User: How does a small protein grip a site made largely of exposed strands and polar loops, where water competes for every hydrogen bond? The target is an MbtH domain protein from Streptomyces, and the design is a 71-residue minibinder.

Target sequence: MSELVNRLSGADSRVVLGDAGLSATELHTRITRLRAVPLTFLDTQGGTTLDIAVDADRTVLDGADFTAGTGRLHIEGTLTLNRVPVRCTADVDLASRTGTGRIFEQRADHQEAV

Starting binder: EYTLKADDSITNVKFTETSPGVFTIKVLGINFNIDSDDFDDDGELYFTVMGKHYRLSMDKEKRILTLTLEN

Predicted complex (target, then binder):
Amino acid sequence: MSELVNRLSGADSRVVLGDAGLSATELHTRITRLRAVPLTFLDTQGGTTLDIAVDADRTVLDGADFTAGTGRLHIEGTLTLNRVPVRCTADVDLASRTGTGRIFEQRADHQEAV
Amino acid sequence: EYTLKADDSITNVKFTETSPGVFTIKVLGINFNIDSDDFDDDGELYFTVMGKHYRLSMDKEKRILTLTLEN
């Protein structure tokens, strides 16, 4: 098991959505058209950036105004990190680009009744 | 102090060591923050950019990071 995956999946982390210099319109395009958006987890040394493959069915943008650059959004998506398929969730304030996020291993065993 | 070597197929890559063991690598227009603790015991880190699979290898003796695009 990757230690990085364990670290990022152990608890909610502070995150920053996107890259420096991206406008709210550019973020909207990445989320809705490219279906890929970077998210940086800040609780590691120097931060750890992941590129999230956006899950349109689970991502909620209704609380955000991408023209005004305000509101809150919920991003959900997937990626492969150290060859482990993971799901990422984040709730982000669009004006500050900051929020909280977490990853989860996307393995069948977390779907089992225990 | 670290340098980056990248596959010929990976163009427009930029690399900065912002402090000892803390790196920023720009791939496909995206800045990735990575630190030495992100690498596994074999010095490998595997991640995705725009759906493509990349491998970053760290050689602490030669102080070289190697970026490879995997299939």

Advisor: In the starting model, binder N33 and Y46 pair their backbones with target T49 and N82, while binder D38 and E70 form salt bridges with target R7 and R83. All structures and outcomes here are computed predictions, not measurements.

User: What happens if the binder takes I30Y, N33L and Y46N together?

Advisor: The modelled interaction gets much weaker. Originally, I30 rests on target P38, N33 hydrogen-bonds to target G46 and T49, and Y46 lies against target N82 and R83. The variant cannot be placed reliably, so its contacts cannot identify a culprit.

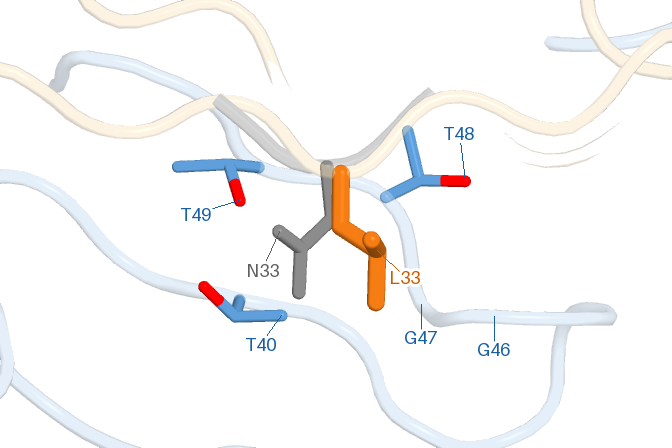
N33L laid onto the earlier pose near target G46, G47 and T49, with the old side chain gray, the new one orange and target residues blue. These views use one predicted model apiece and draw its polar contacts as dashes; a bond that most other predictions lack is treated as absent in the text.

User: And L45M alone?

Advisor: It is expected to reduce affinity. Both side chains only graze target L4, L81 and N82, with methionine also brushing target T48. Binder T48 and H53 lose their packing on target T80, which may mean that the neighboring strands shift.

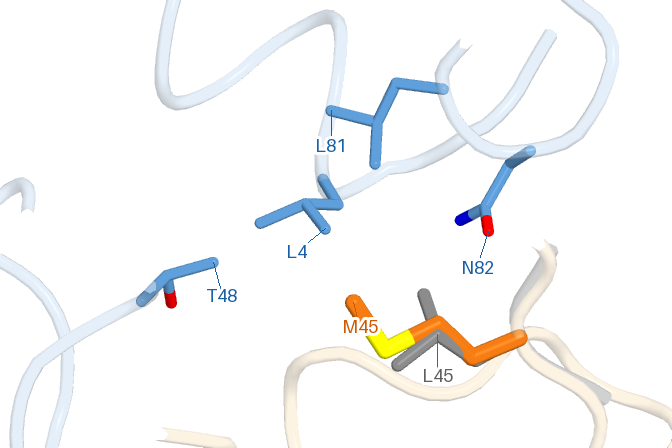
L45M beside target L4, T48, L81 and N82.

User: What about G29Q?

Advisor: Predicted affinity falls sharply. This loop glycine sits just within reach of target D19 and R30, and with glutamine no dependable pose emerges. The loop may need a backbone shape that favors glycine, or lack room for a side chain.

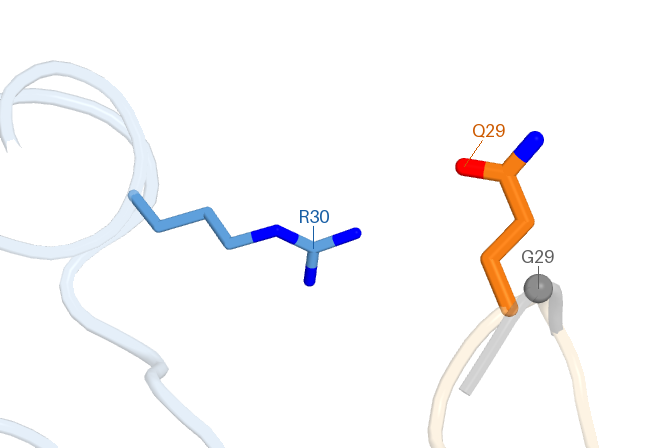
G29Q superimposed on the earlier pose, near target R30.

User: How do I34L, D37M and D38L fare?

Advisor: They are expected to reduce affinity greatly. Position 34 still skims target G47, but position 37 loses its backbone hydrogen bond to target R7. L38 stays against target L4 and gains a backbone bond to target N82, yet gives up aspartate's salt bridge to target R7 and hydrogen bond to target T48. Hydrophobic groups probably serve these polar partners poorly, though no change is isolated.

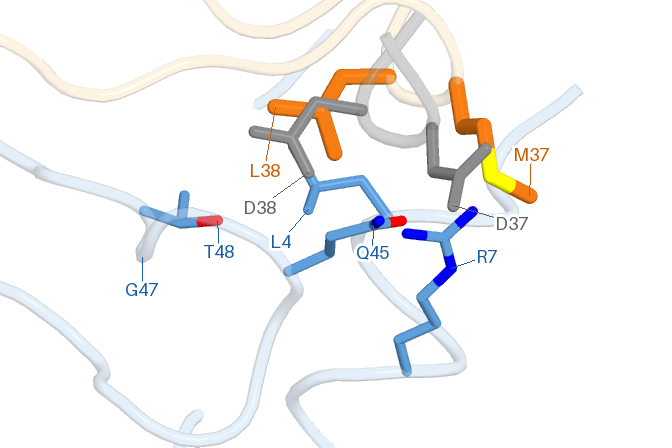
D38L and D37M near target L4, R7, Q45 and T48.

User: Suppose the changes are F32S, N33D and Y46E.

Advisor: The modelled interaction becomes far weaker, and the starting design remains the best so far. The rings that cover target T49, D51, N82 and R83 are gone, and no trustworthy arrangement replaces them. Lost packing and added negative charge near target D51 are both plausible causes.

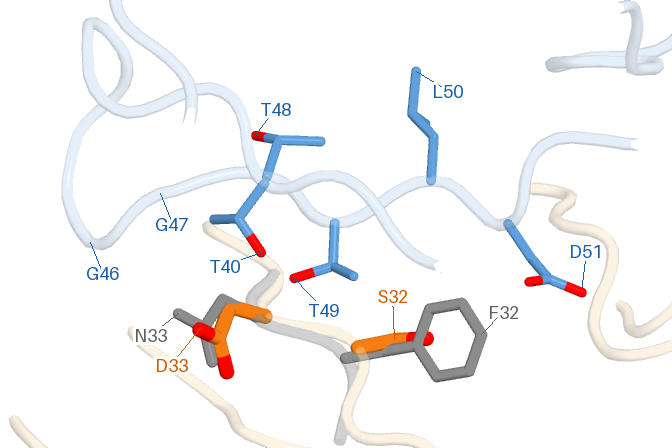
N33D and F32S overlaid on the earlier pose, by target G47, T49 and D51.

User: What does D35G do?

Advisor: This change is expected to enhance affinity, giving the best design so far. The aspartate, on the binder's fourth strand, presses against target Q45 and bonds to its backbone, whereas glycine hardly reaches target Q45 or G47. Binder V22 also loses its packing on target Q45. Those losses do not explain a gain; perhaps holding a carboxylate there costs more than its bond repays.

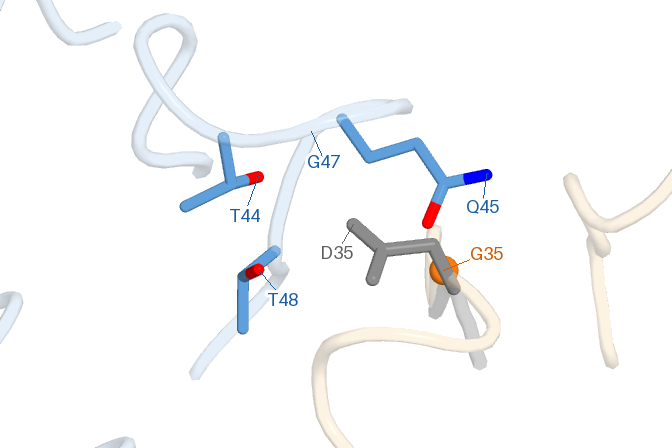
D35G next to target T44, Q45 and G47.

User: With G35 in place, what of S36D, Y46L and E70W?

Advisor: Expected affinity drops a long way. D36 loses serine's hydrogen bonds to target Q45, and W70 leans on target R83 where glutamate makes a salt bridge. L46 retains tyrosine's kinds of contact with target N82 and R83. The missing polar bonds are reasonable suspects, but the smaller side chain at 46 may matter too.

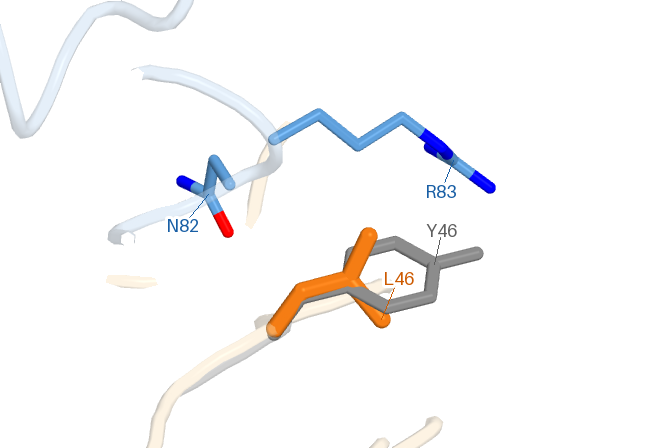
Y46L against target N82 and R83.

User: How about V49F?

Advisor: Predicted affinity is about the same, so valine stays. Phenylalanine packs against target D51, which valine scarcely reaches, and binder T48 gains backbone pairing with target T80. Meanwhile binder M50 comes off target A36, so gains and losses may cancel.

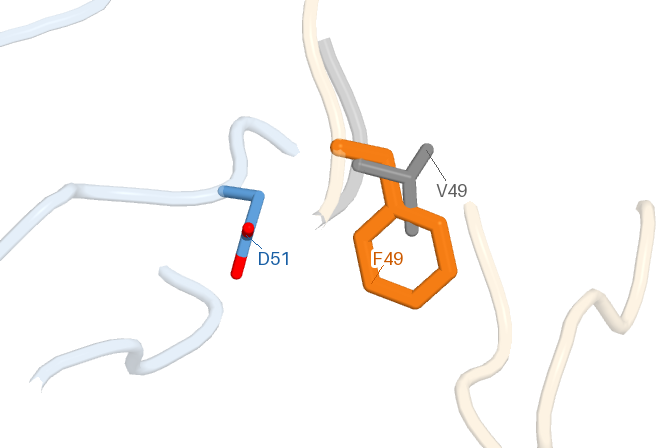
V49F beside target D51.

User: What follows from E1S, N12D and D40E?

Advisor: The modelled interaction gets stronger, and all three are carried forward. Positions 1 and 12 have no lasting target contact before or after. Neither does D40, but the longer E40 hydrogen-bonds to target S2 and N82 and to the backbone of target E3 and L4. A carboxylate suits the exposed amides at the start of a helix, making D40E the likeliest contributor, although it is not tested alone.

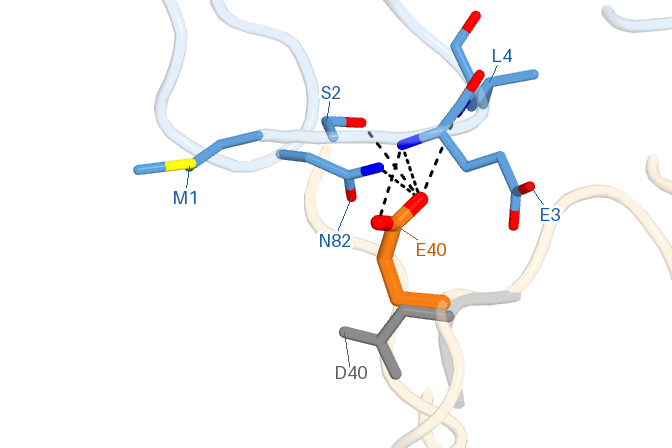
D40E with target S2, E3, L4 and N82.

User: And F32L, D41K and H53E?

Advisor: They leave the modelled interaction essentially unchanged and are not kept. L32 holds target T49 but lets go of target D51. K41 removes a like-charge pairing with target E3, while E53 exchanges histidine's packing on target T80 for a salt bridge with target R83. Better charge matching might offset lost packing.

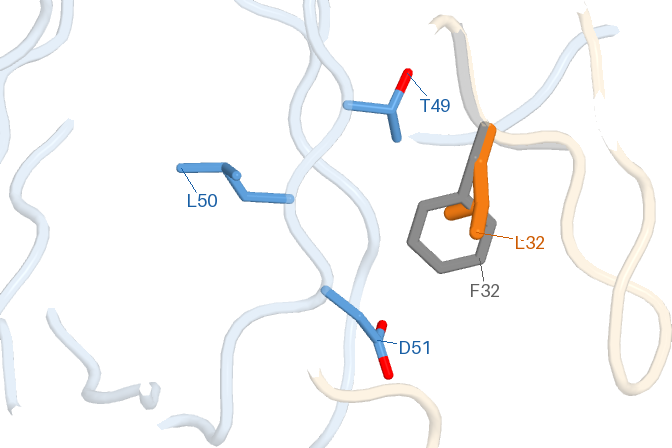
F32L alongside target T49, L50 and D51.

User: What is the effect of V22G, H53T and E70H?

Advisor: Affinity is expected to decrease. Position 22 loses its packing on target Q45 and G46, position 53 leaves target T80, and position 70 loses the salt bridge to target R83. Binder S36 and D37 also lose hydrogen bonds to target Q45. A new bond from binder Y46 to target R83 apparently cannot compensate.

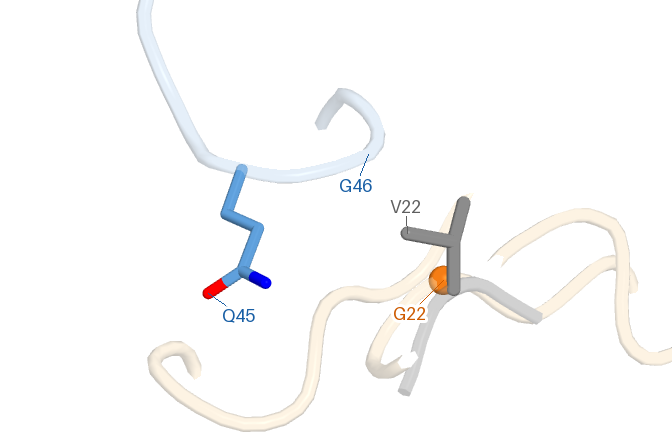
V22G near target Q45 and G46.

User: What about combining N33L, D37S and L45Y?

Advisor: The combination is expected to enhance affinity and becomes the best design so far. Y45 settles against target L81 and N82, which leucine only grazes, and S37 adds a hydrogen bond to target Q45. L33 preserves the backbone pairing with target T49, which needs no polar side chain. Elsewhere, binder D38 gains a backbone bond to target N82, while binder E40 loses its bonds to target E3 and L4. Credit cannot be divided, but N33L is evidently tolerable here, despite its part in the earlier variant with I30Y and Y46N.

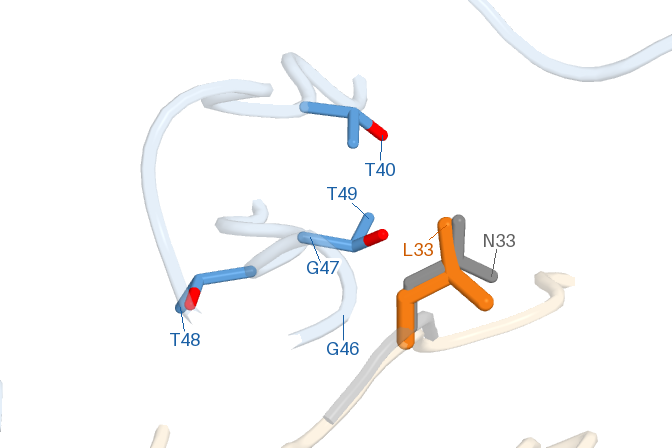
N33L beside target T40, G47 and T49.

User: From there, how do I34Q, T48R and E70Y do?

Advisor: The computed interaction weakens greatly. Beforehand, binder I34 lightly touches target G47, binder T48 sits on target T80, and binder E70 pairs with target R83. The variant has no reliable placement, so crowding by arginine and loss of the salt bridge are only possibilities.

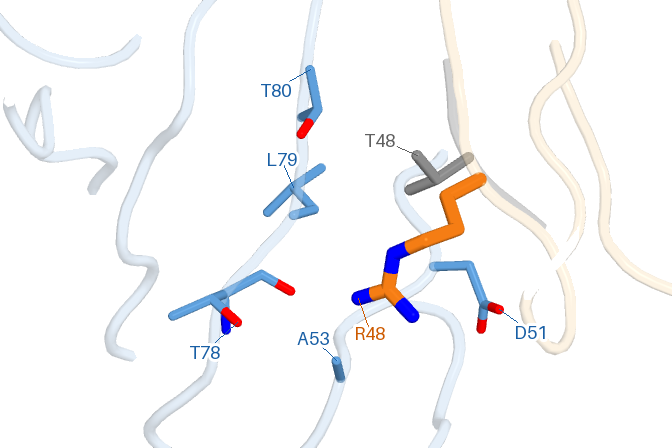
Binder T48R mapped onto the earlier pose, near target D51, L79 and T80.

User: And Y45R by itself?

Advisor: A large reduction in affinity is expected. Arginine reaches target L4 and hydrogen-bonds to target N82, but gives up the ring's packing on target L81 and N82. Binder S36 and S37 lose bonds to target Q45 as well. This partly hydrophobic spot seems to prefer a broad ring to a flexible chain, consistent with the methionine result.

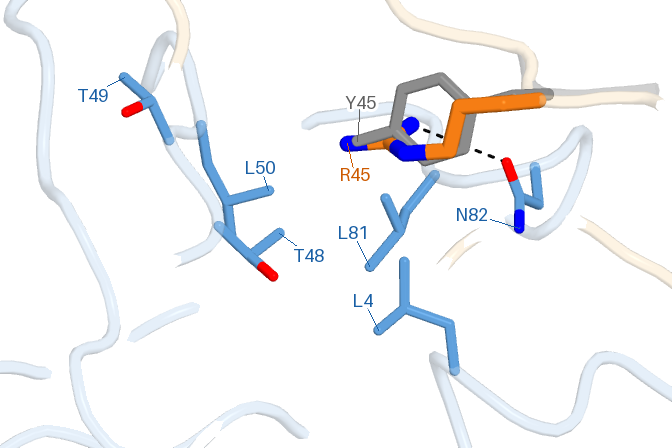
Y45R among target L4, L50, L81 and N82.

User: What does I34Q do on its own?

Advisor: It makes the modelled interaction much weaker. Glutamine actually touches more of the target than isoleucine, bonding to the target G46 backbone and packing on target G47. However, binder S36 loses its bonds to target Q45, and binder S37 its backbone bond to target R7. Isoleucine may support the shape of the adjoining loop. This change could also account for much of the loss seen with T48R and E70Y.

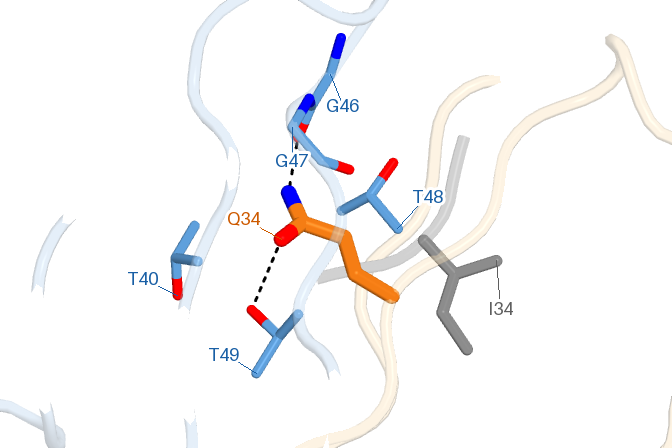
I34Q close to target G46, G47 and T48.

User: How does F32M compare?

Advisor: Expected affinity holds roughly steady, and F32 is retained. Like leucine, methionine keeps the contact with target T49 and drops the one with target D51, suggesting that hydrophobic cover matters more here than an aromatic ring.

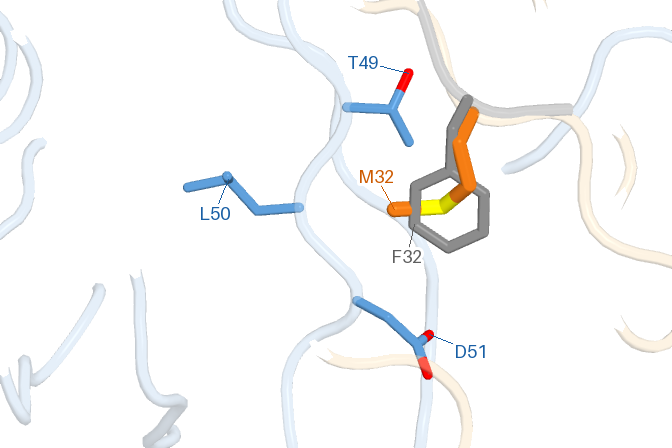
F32M by target T49, L50 and D51.

User: What about L33N, G35S and S36E?

Advisor: The modelled interaction is about as strong as before, so these are not adopted. N33 keeps the backbone pairing with target T49. S35 adds packing on target Q45 and a bond to the target G46 backbone, and binder V22 regains target Q45, but E36 loses serine's bonds to that residue. The effects may balance.

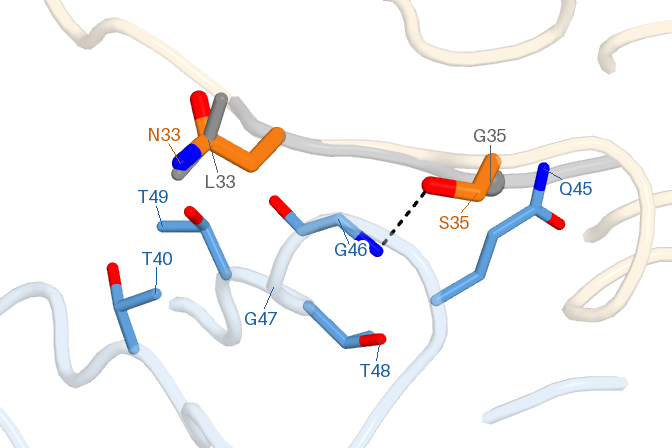
L33N and G35S near target Q45, G46, G47 and T49.

User: Which design is best overall?

Advisor: The one carrying E1S, N12D, N33L, D35G, D37S, D40E and L45Y. Its interface is predicted with confidence, and its modelled interaction is far stronger than that of the starting design.

Final binder: SYTLKADDSITDVKFTETSPGVFTIKVLGINFLIGSSDFEDDGEYYFTVMGKHYRLSMDKEKRILTLTLEN

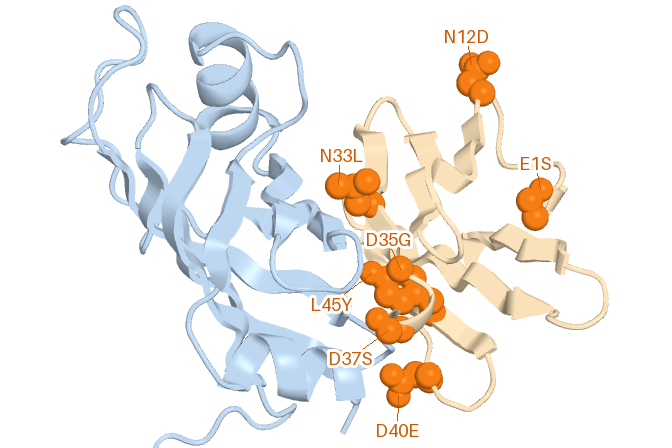
The whole final complex, with the target pale blue, the binder pale orange and side chains that differ from the start as orange spheres.

User: So what does this target want from a binder?

Advisor: The predictions favor backbone pairing from binder positions 33 and 46 to target T49 and N82, surrounded by packing. On the binder, that means tyrosine at 45 against target L81, Y46 retained over target N82 and R83, and a hydrophobic side chain at 32 over target T49. Position 33 accommodates leucine or asparagine.

Around this, the favored binder has a small, uncharged residue at 35, serines at 36 and 37 for target Q45, D38 for target T48, E40 for target S2 and N82, and E70 for target R83. Apart from glycine at 35, these preferences rest on grouped changes and are less certain.

The clearest things to avoid in the binder are glutamine in place of G29 or I34, and arginine or methionine at 45. Variants with hydrophobic side chains at 37 and 38, or without the acid at 70, are also disfavored. Even residues that hardly touch the target deserve care, since the predictions favor keeping G29 and I34, possibly because they hold the contacting residues in position.